A minibinder against the SCP2 domain of UbiJ

The binder covers an exposed strand edge on the SCP2 domain of Salmonella typhimurium UbiJ, a ubiquinone biosynthesis accessory factor, together with a neighboring, largely nonpolar surface of loops and helices. One strand of this 81-residue minibinder pairs with the edge, while two helices lie across the surface beside it.

Target sequence: LNTFLYRSPALKSARTRLQGKVLCVKLKGFSMPLVLVFSERQVDVLGAWEGEADCTVITQASVLPKLRDRQQLATLIRSGELEVQGDIQVVQNFVALA

Starting binder sequence: PPPVGPLPGGGFYFRVPLDEPGMLRAFLSALIPRLLRLSEAAERGAPPEEVERLFREAFAEAYREYLRARREYLRRRRAEQ

Here is the predicted structure of the unmutated complex.
Amino acid sequence: LNTFLYRSPALKSARTRLQGKVLCVKLKGFSMPLVLVFSERQVDVLGAWEGEADCTVITQASVLPKLRDRQQLATLIRSGELEVQGDIQVVQNFVALA
Amino acid sequence: PPPVGPLPGGGFYFRVPLDEPGMLRAFLSALIPRLLRLSEAAERGAPPEEVERLFREAFAEAYREYLRARREYLRRRRAEQ
Repeated sequence: LNTFLYRSPALKSARTRLQGKVLCVKLKGFSMPLVLVFSERQVDVLGAWEGEADCTVITQASVLPKLRDRQQLATLIRSGELEVQGDIQVVQNFVALA
Repeated sequence: PPPVGPLPGGGFYFRVPLDEPGMLRAFLSALIPRLLRLSEAAERGAPPEEVERLFREAFAEAYREYLRARREYLRRRRAEQ
């Protein structure tokens, strides 16, 4: 196996894959969602969204600090601590970008 | 820069540059602990309108922290040139 794989392009790839996507985060107990609208060079953070999101994540605020990488994301989904609706690749790419 | 808080018709809270290293992390690092404290208040039975007000305040505080981090980042870049 080649052990010299390069990872610097992964952030550009995640940004490119997120372009044009909408991630809606609904936190249990809060009336307002956290909506992230991705473009090539920025993300817009909103408190409301009238359209459909490409990915909706439903969870509790206490879960957010646990979300550090894609393996933790998978663990949280399996445990039921984090529910994902729609295109899971959106939240996967967001985790890689953050 | 857009104001913090919703605009009529569901406008922007603010914009976070994705091509500047660490800016999204800076915003999230400011926001998440504030959301955790708010979640604890909601569990203690805080009224829903109080929870919503505190949520908006958490965004305002996170935005100010983000702006501080961004100013320091830009100051350093200028000093390195």

All structures and effects on binding here are a prediction model's presumably reasonable guesses, not measurements. Each design adds mutations to the best design so far and is compared with it. Residues belong to the binder unless identified as the target's.

The first design combines Tyr13Ala and Leu36Arg. On the strand, Tyr13 rests against target Leu46, and in the first helix Leu36 meets target Ala61 and Ser62. Predicted affinity falls, so the starting design stays. Ala13 only grazes the target, Arg36 finds no stable partner, and the binder shifts. Lost nonpolar contact at either site could be responsible.

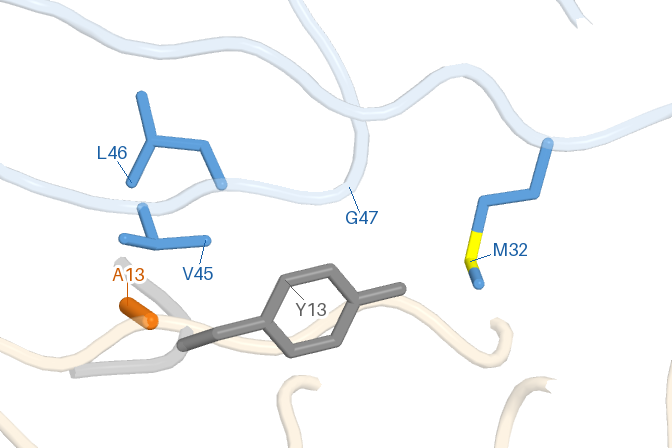
Tyr13Ala near target Val45 and Leu46, with the old side chain gray, the new one orange and target residues blue. Only one of the repeated predictions is pictured each time, with dashes for its possible hydrogen bonds; the text goes by what most predictions agree on, which may be fewer bonds.

Next come Leu31Val in the first helix and Phe59Met in the second. Leu31 brushes target Leu34, while Phe59 sits against target Leu34 and Val45. Computed binding goes up sharply, and both mutations are carried forward. Val31 has no lasting target contact, Met59 stays against target Leu34, and Phe12 now reaches target Leu34 and Val45. The smaller side chains may make room for that ring, though neither mutation can be credited alone.

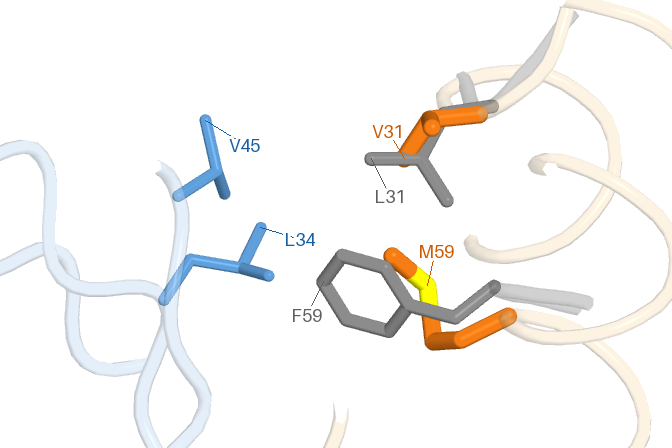
Phe59Met and Leu31Val with target Leu34 and Val45.

Asp19Trp and Leu36His replace a loop residue that forms a salt bridge with target Arg41 and a leucine touching target Ala61, Ser62 and Pro65. The design ranks far worse and is dropped. Trp19 still touches target Arg41 but cannot pair with its charge, and His36 loses target Ala61. Both losses plausibly contribute.

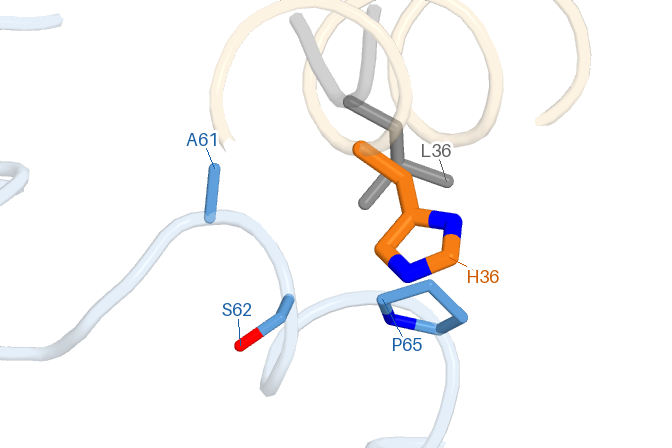
Leu36His beside target Ala61, Ser62 and Pro65.

Val16Met and Leu18Gln alter the strand and the following loop. Val16 shares a backbone hydrogen bond with target Val43, and Leu18 nestles among target Arg15, Arg41, Gln42, Val43 and Leu97. The pair is computed to be unfavorable and is not kept. The backbone bonds survive and Met16 reaches target Val45, but Gln18 loses target Arg15 and Leu97. A polar amide probably suits this niche less well than leucine does.

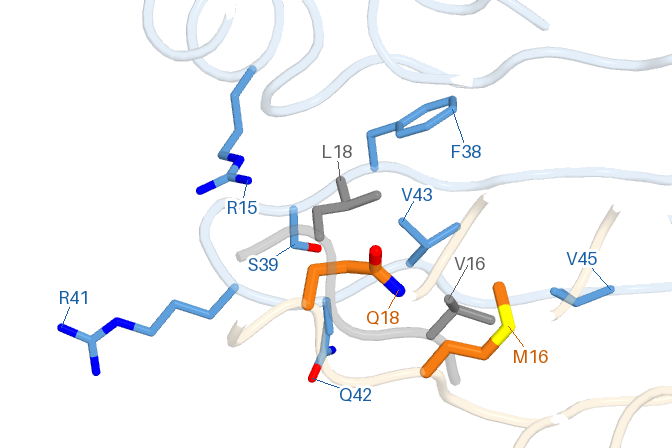
Leu18Gln and Val16Met with target Arg15, Arg41, Gln42, Val43 and Val45.

Val16Trp changes the same strand position opposite target Val43, while Glu52Ser replaces a second-helix residue that hydrogen-bonds to target Ser31 and touches target Met32. Predicted affinity falls steeply, and both are discarded. The binder can no longer be placed reliably, so its new contacts are unknown. Tryptophan crowding the paired strands is one possible cause.

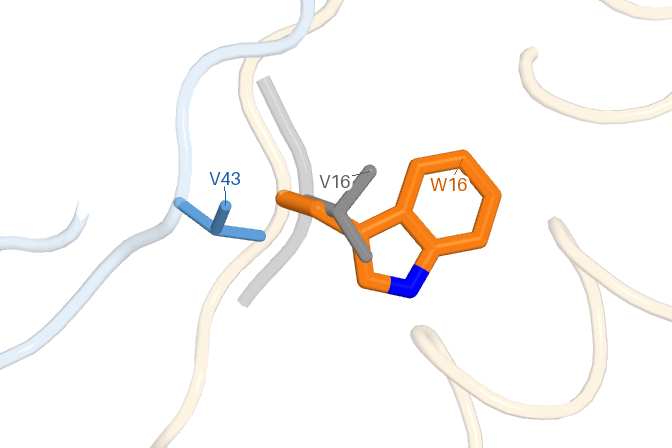
Val16Trp opposite target Val43.

Leu35Trp and Arg77Trp put a tryptophan in each helix. Leu35 lies against target Leu27 and Phe30, whereas Arg77 has no regular partner on the target. This design ranks much worse and is set aside. Trp35 spreads from target Val25 to target Leu64, and Trp77 reaches target Thr3 and Phe4, but Phe12 loses target Leu34, Val45 and Leu46. The added bulk seems to gain contacts at the expense of more useful ones.

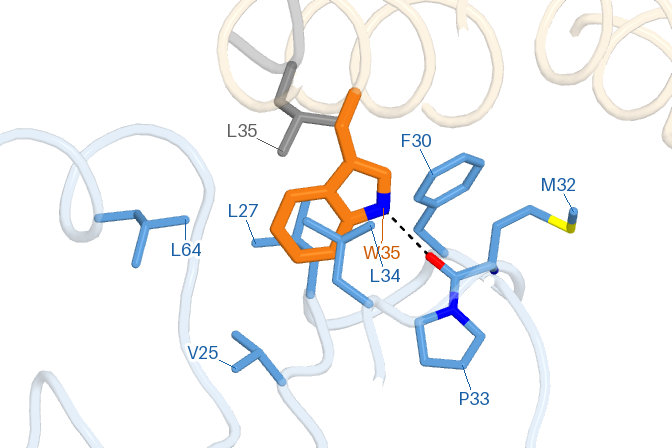
Leu35Trp among target Val25, Leu27, Phe30, Leu34 and Leu64.

Arg15Asn is tried alone. On the strand, the binder's Arg15 leans on target Gln42 and forms a salt bridge with target Asp44. Computed binding is about the same, and arginine stays. Asn15 hydrogen-bonds to both of those residues, suggesting that neutral polar contacts can stand in for this charge pair.

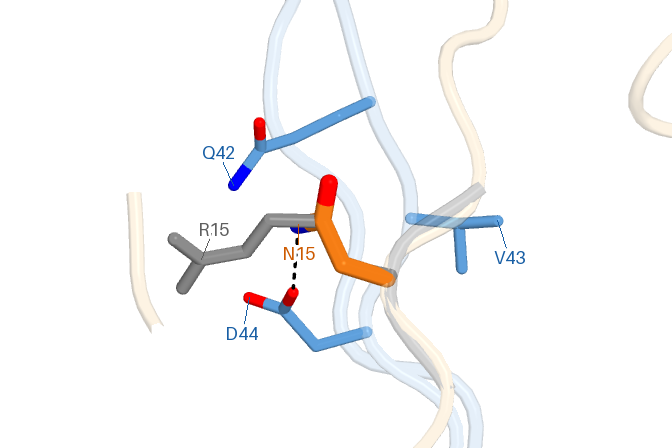
Arg15Asn beside target Gln42, Val43 and Asp44.

Arg15Glu reverses the charge facing target Asp44, and Phe55Ile removes a second-helix ring that touches target Phe30 and Met32. The combination is computed to be strongly unfavorable and is dropped. Ile55 keeps the same neighbors, but the binder moves, Glu15 pairs with target Arg41, and Phe12 loses much of its packing. Repulsion from target Asp44 may drive the shift, although the smaller residue at 55 could share the blame.

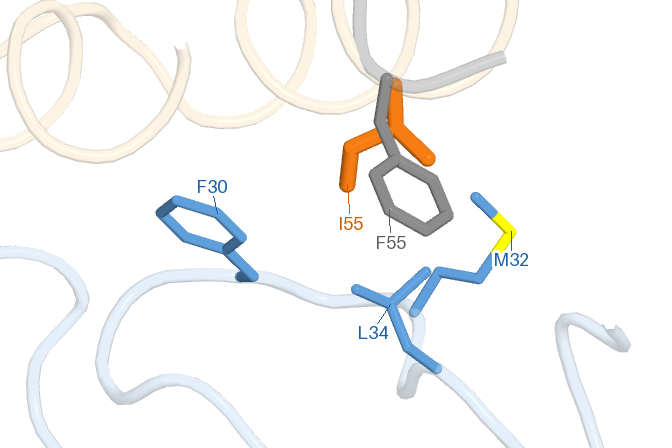
Phe55Ile with target Phe30, Met32 and Leu34, the old binder laid onto the new pose.

Val16Asp and Glu52Lys change the valine against target Val43 and the glutamate against target Ser31 and Met32. Computed binding goes far down, so neither is retained. Asp16 keeps its backbone bond, Lys52 has no stable target contact, and Phe12 again loses packing. A charge beside nonpolar target Val43 is probably costly, as may be the lost contacts at 52.

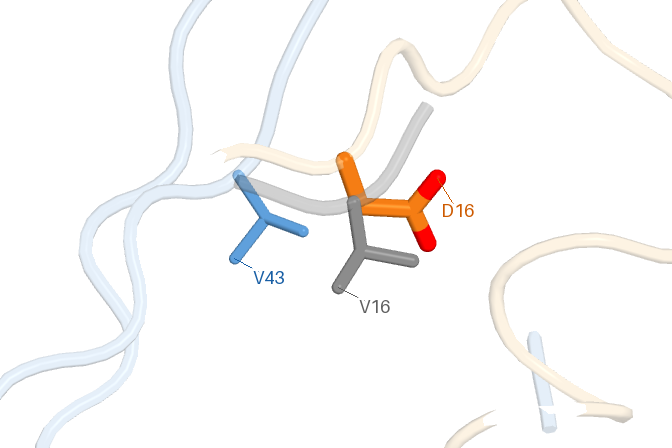
Val16Asp next to target Val43.

Asp19Lys, on its own, reverses the charge that pairs with target Arg41. Predicted affinity falls, and aspartate remains. Lys19 makes a backbone hydrogen bond to target Arg7 but brings its positive charge close to target Arg41. Exchanging attraction for repulsion is the likely cost.

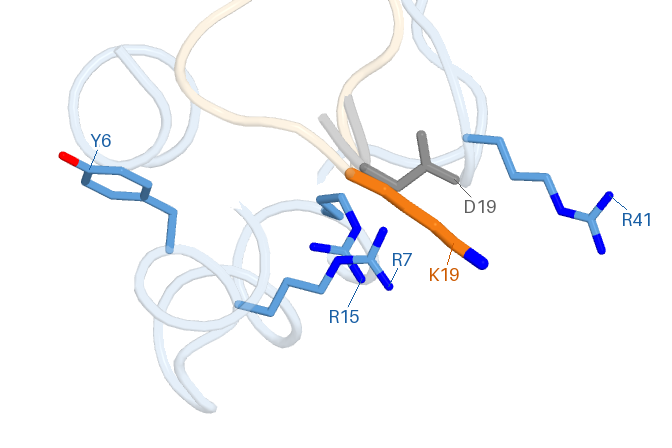
Asp19Lys with target Tyr6, Arg7, Arg15 and Arg41.

Asp19Glu lengthens that same partner of target Arg41, and Leu36Glu replaces the leucine over target Ala61, Ser62 and Pro65. The result ranks worse and is not carried forward. Glu19 preserves the salt bridge, while Glu36 loses target Ala61. Suspicion therefore falls on the charge at 36, although the pairing prevents a firm assignment.

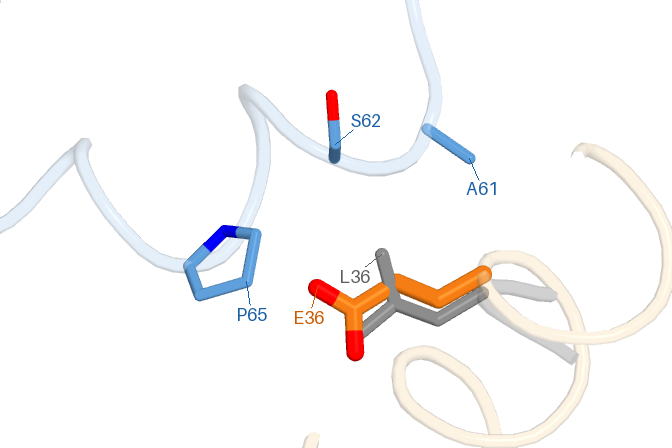
Leu36Glu beside target Ala61, Ser62 and Pro65.

Ser39Ala and Glu52Asp trim a side chain in each helix. Ser39 touches target Phe30, and Glu52 engages target Ser31 and Met32. Predicted affinity rises, making this the best design so far. Both new residues keep the old partners, so the contacts do not explain the gain. Alanine may help by favoring a helix and offering the target's ring a nonpolar neighbor.

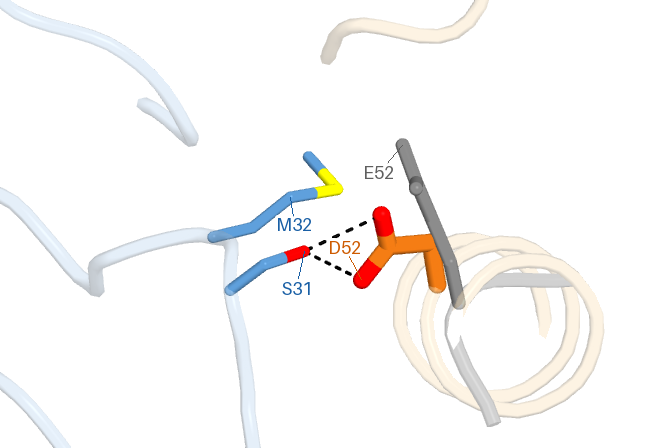
Glu52Asp beside target Ser31 and Met32.

Arg15Tyr is paired with Leu18Gln, changing the salt-bridge partner of target Asp44 and the leucine that reaches target Val43 and Leu97. Computed binding goes down heavily, and the pair is discarded. Tyr15 lies against target Gln42 and Asp44 without a charge pair, Gln18 again loses target Leu97, and Tyr13 lets go of target Asp44. The repeat casts doubt on glutamine at 18 without isolating its effect.

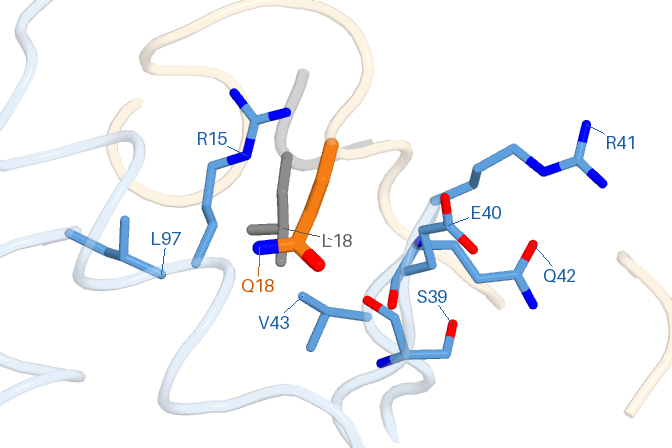
Leu18Gln among target Arg15, Arg41, Gln42, Val43 and Leu97.

Pro17Ser changes the end of the strand, where proline only skims target Arg41 and Gln42. The design ranks slightly better and becomes the best design so far. Ser17 makes equally little contact, but the Leu18 backbone gains a hydrogen bond to target Arg15, and Asp19 gains a salt bridge to it. Removing proline's rigid ring may let the loop settle closer.

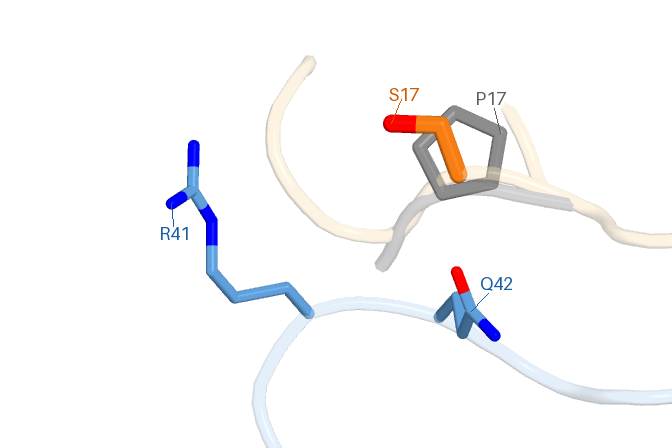
Pro17Ser near target Arg41 and Gln42.

Phe55Tyr and Met59Val both lie in the second helix, where Phe55 meets target Phe30 and Met32, and Met59 meets target Leu34. Predicted affinity is essentially unchanged, and neither is adopted. Tyr55 keeps its packing and hydrogen-bonds to the backbone of target Pro33 and Leu34, while Val59 hardly reaches the target. A gain and a loss may cancel.

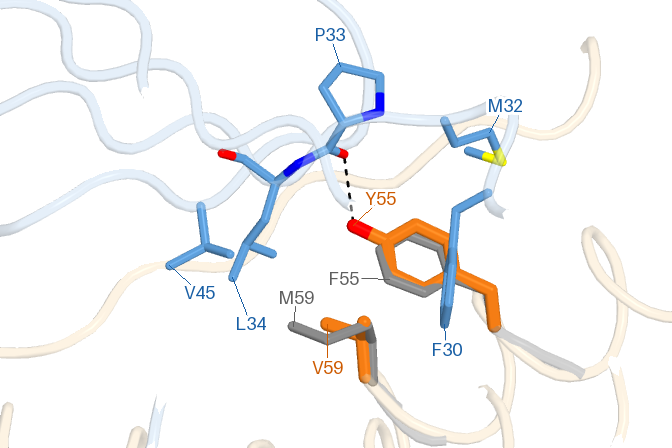
Phe55Tyr and Met59Val with target Phe30, Met32, Pro33, Leu34 and Val45.

Ser17Tyr and Leu35Val replace residues now in only light contact, Ser17 with target Arg41 and Gln42, and Leu35 with target Leu27, Phe30, Ala61 and Leu64. The design ranks about level and is not kept. Tyr17 stays peripheral, and Val35 rests against target Phe30. Asp19 loses its salt bridges, but Glu20 forms one with target Arg7, which may compensate.

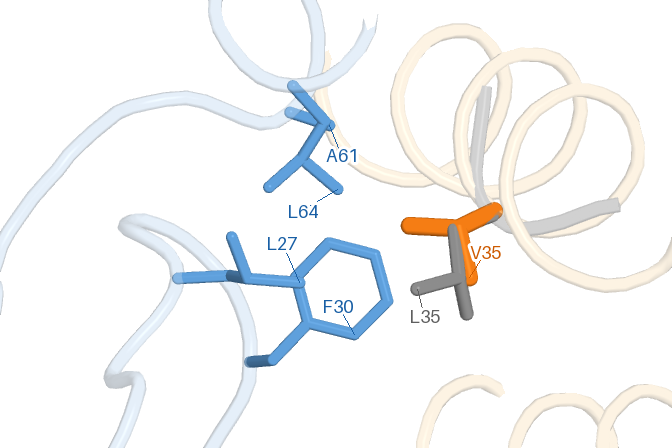
Leu35Val with target Leu27, Phe30, Ala61 and Leu64.

Gly10Leu and Leu35Tyr enlarge a loop glycine that grazes target Met32 and the same lightly engaged leucine. Together they are computed to be slightly unfavorable and are left behind. Leu10 touches target Leu46 and forms backbone bonds with target Gly47 and Ala48, while Tyr35 meets target Leu27, Phe30, Leu34 and Leu64. However, Phe12, Leu18 and Leu36 give up some packing, perhaps outweighing these gains.

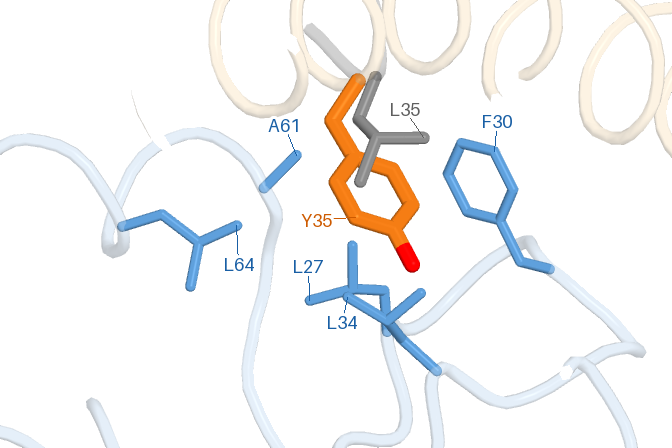
Leu35Tyr among target Leu27, Phe30, Leu34, Ala61 and Leu64.

Ala39Tyr enlarges the first-helix residue beside target Phe30. Computed binding holds about steady, so alanine stays. Tyr39 instead touches target Gln60 and Ala61, with a hydrogen bond to the glutamine, apparently an even trade.

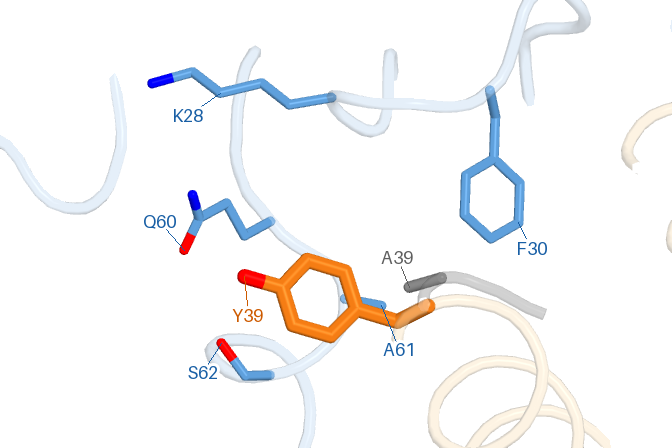
Ala39Tyr near target Phe30, Gln60 and Ala61.

The best design overall carries Pro17Ser, Leu31Val, Ser39Ala, Glu52Asp and Phe59Met. It ranks far better than the start, and its interface is predicted with confidence.

Final binder sequence: PPPVGPLPGGGFYFRVSLDEPGMLRAFLSAVIPRLLRLAEAAERGAPPEEVDRLFREAMAEAYREYLRARREYLRRRRAEQ

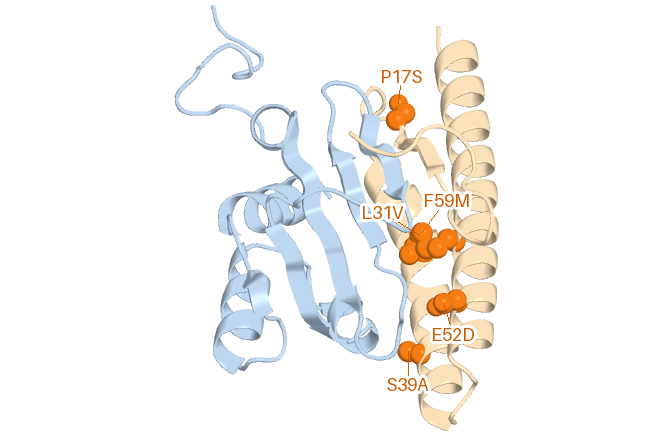
The final complex, with the target pale blue, the binder pale orange and side chains that differ from the start as orange spheres.

Against this target, the predictions favor a strand whose backbone pairs with target Val45 and Val43 through Phe14 and Val16, flanked by nonpolar side chains. Phe12 covers target Leu34 and Val45, Tyr13 covers target Leu46, and Leu18 reaches target Leu97. Valine at 16 and leucine at 18 appear preferable, although their replacements always come with another mutation. Position 15 accepts arginine or asparagine opposite target Asp44, serine is slightly favored over proline at 17, and an acidic residue at 19 suits the nearby target arginines.

On the helices, the predictions favor mostly nonpolar side chains of moderate size. Leu24 and Leu28 meet target Phe94, Ile32 and Leu36 meet target Pro65, and Leu38 and Ala39 meet target Phe30. An acidic residue at 52 and an aromatic ring at 55 suit target Met32, and Met59 against target Leu34, together with Val31, accompanies the largest computed gain. The predictions argue against lysine at 19 and, less certainly because the mutations are paired, against bulk or charge at 16, polar residues at 18 or 36, loss of the acid at 52, and large rings at 35.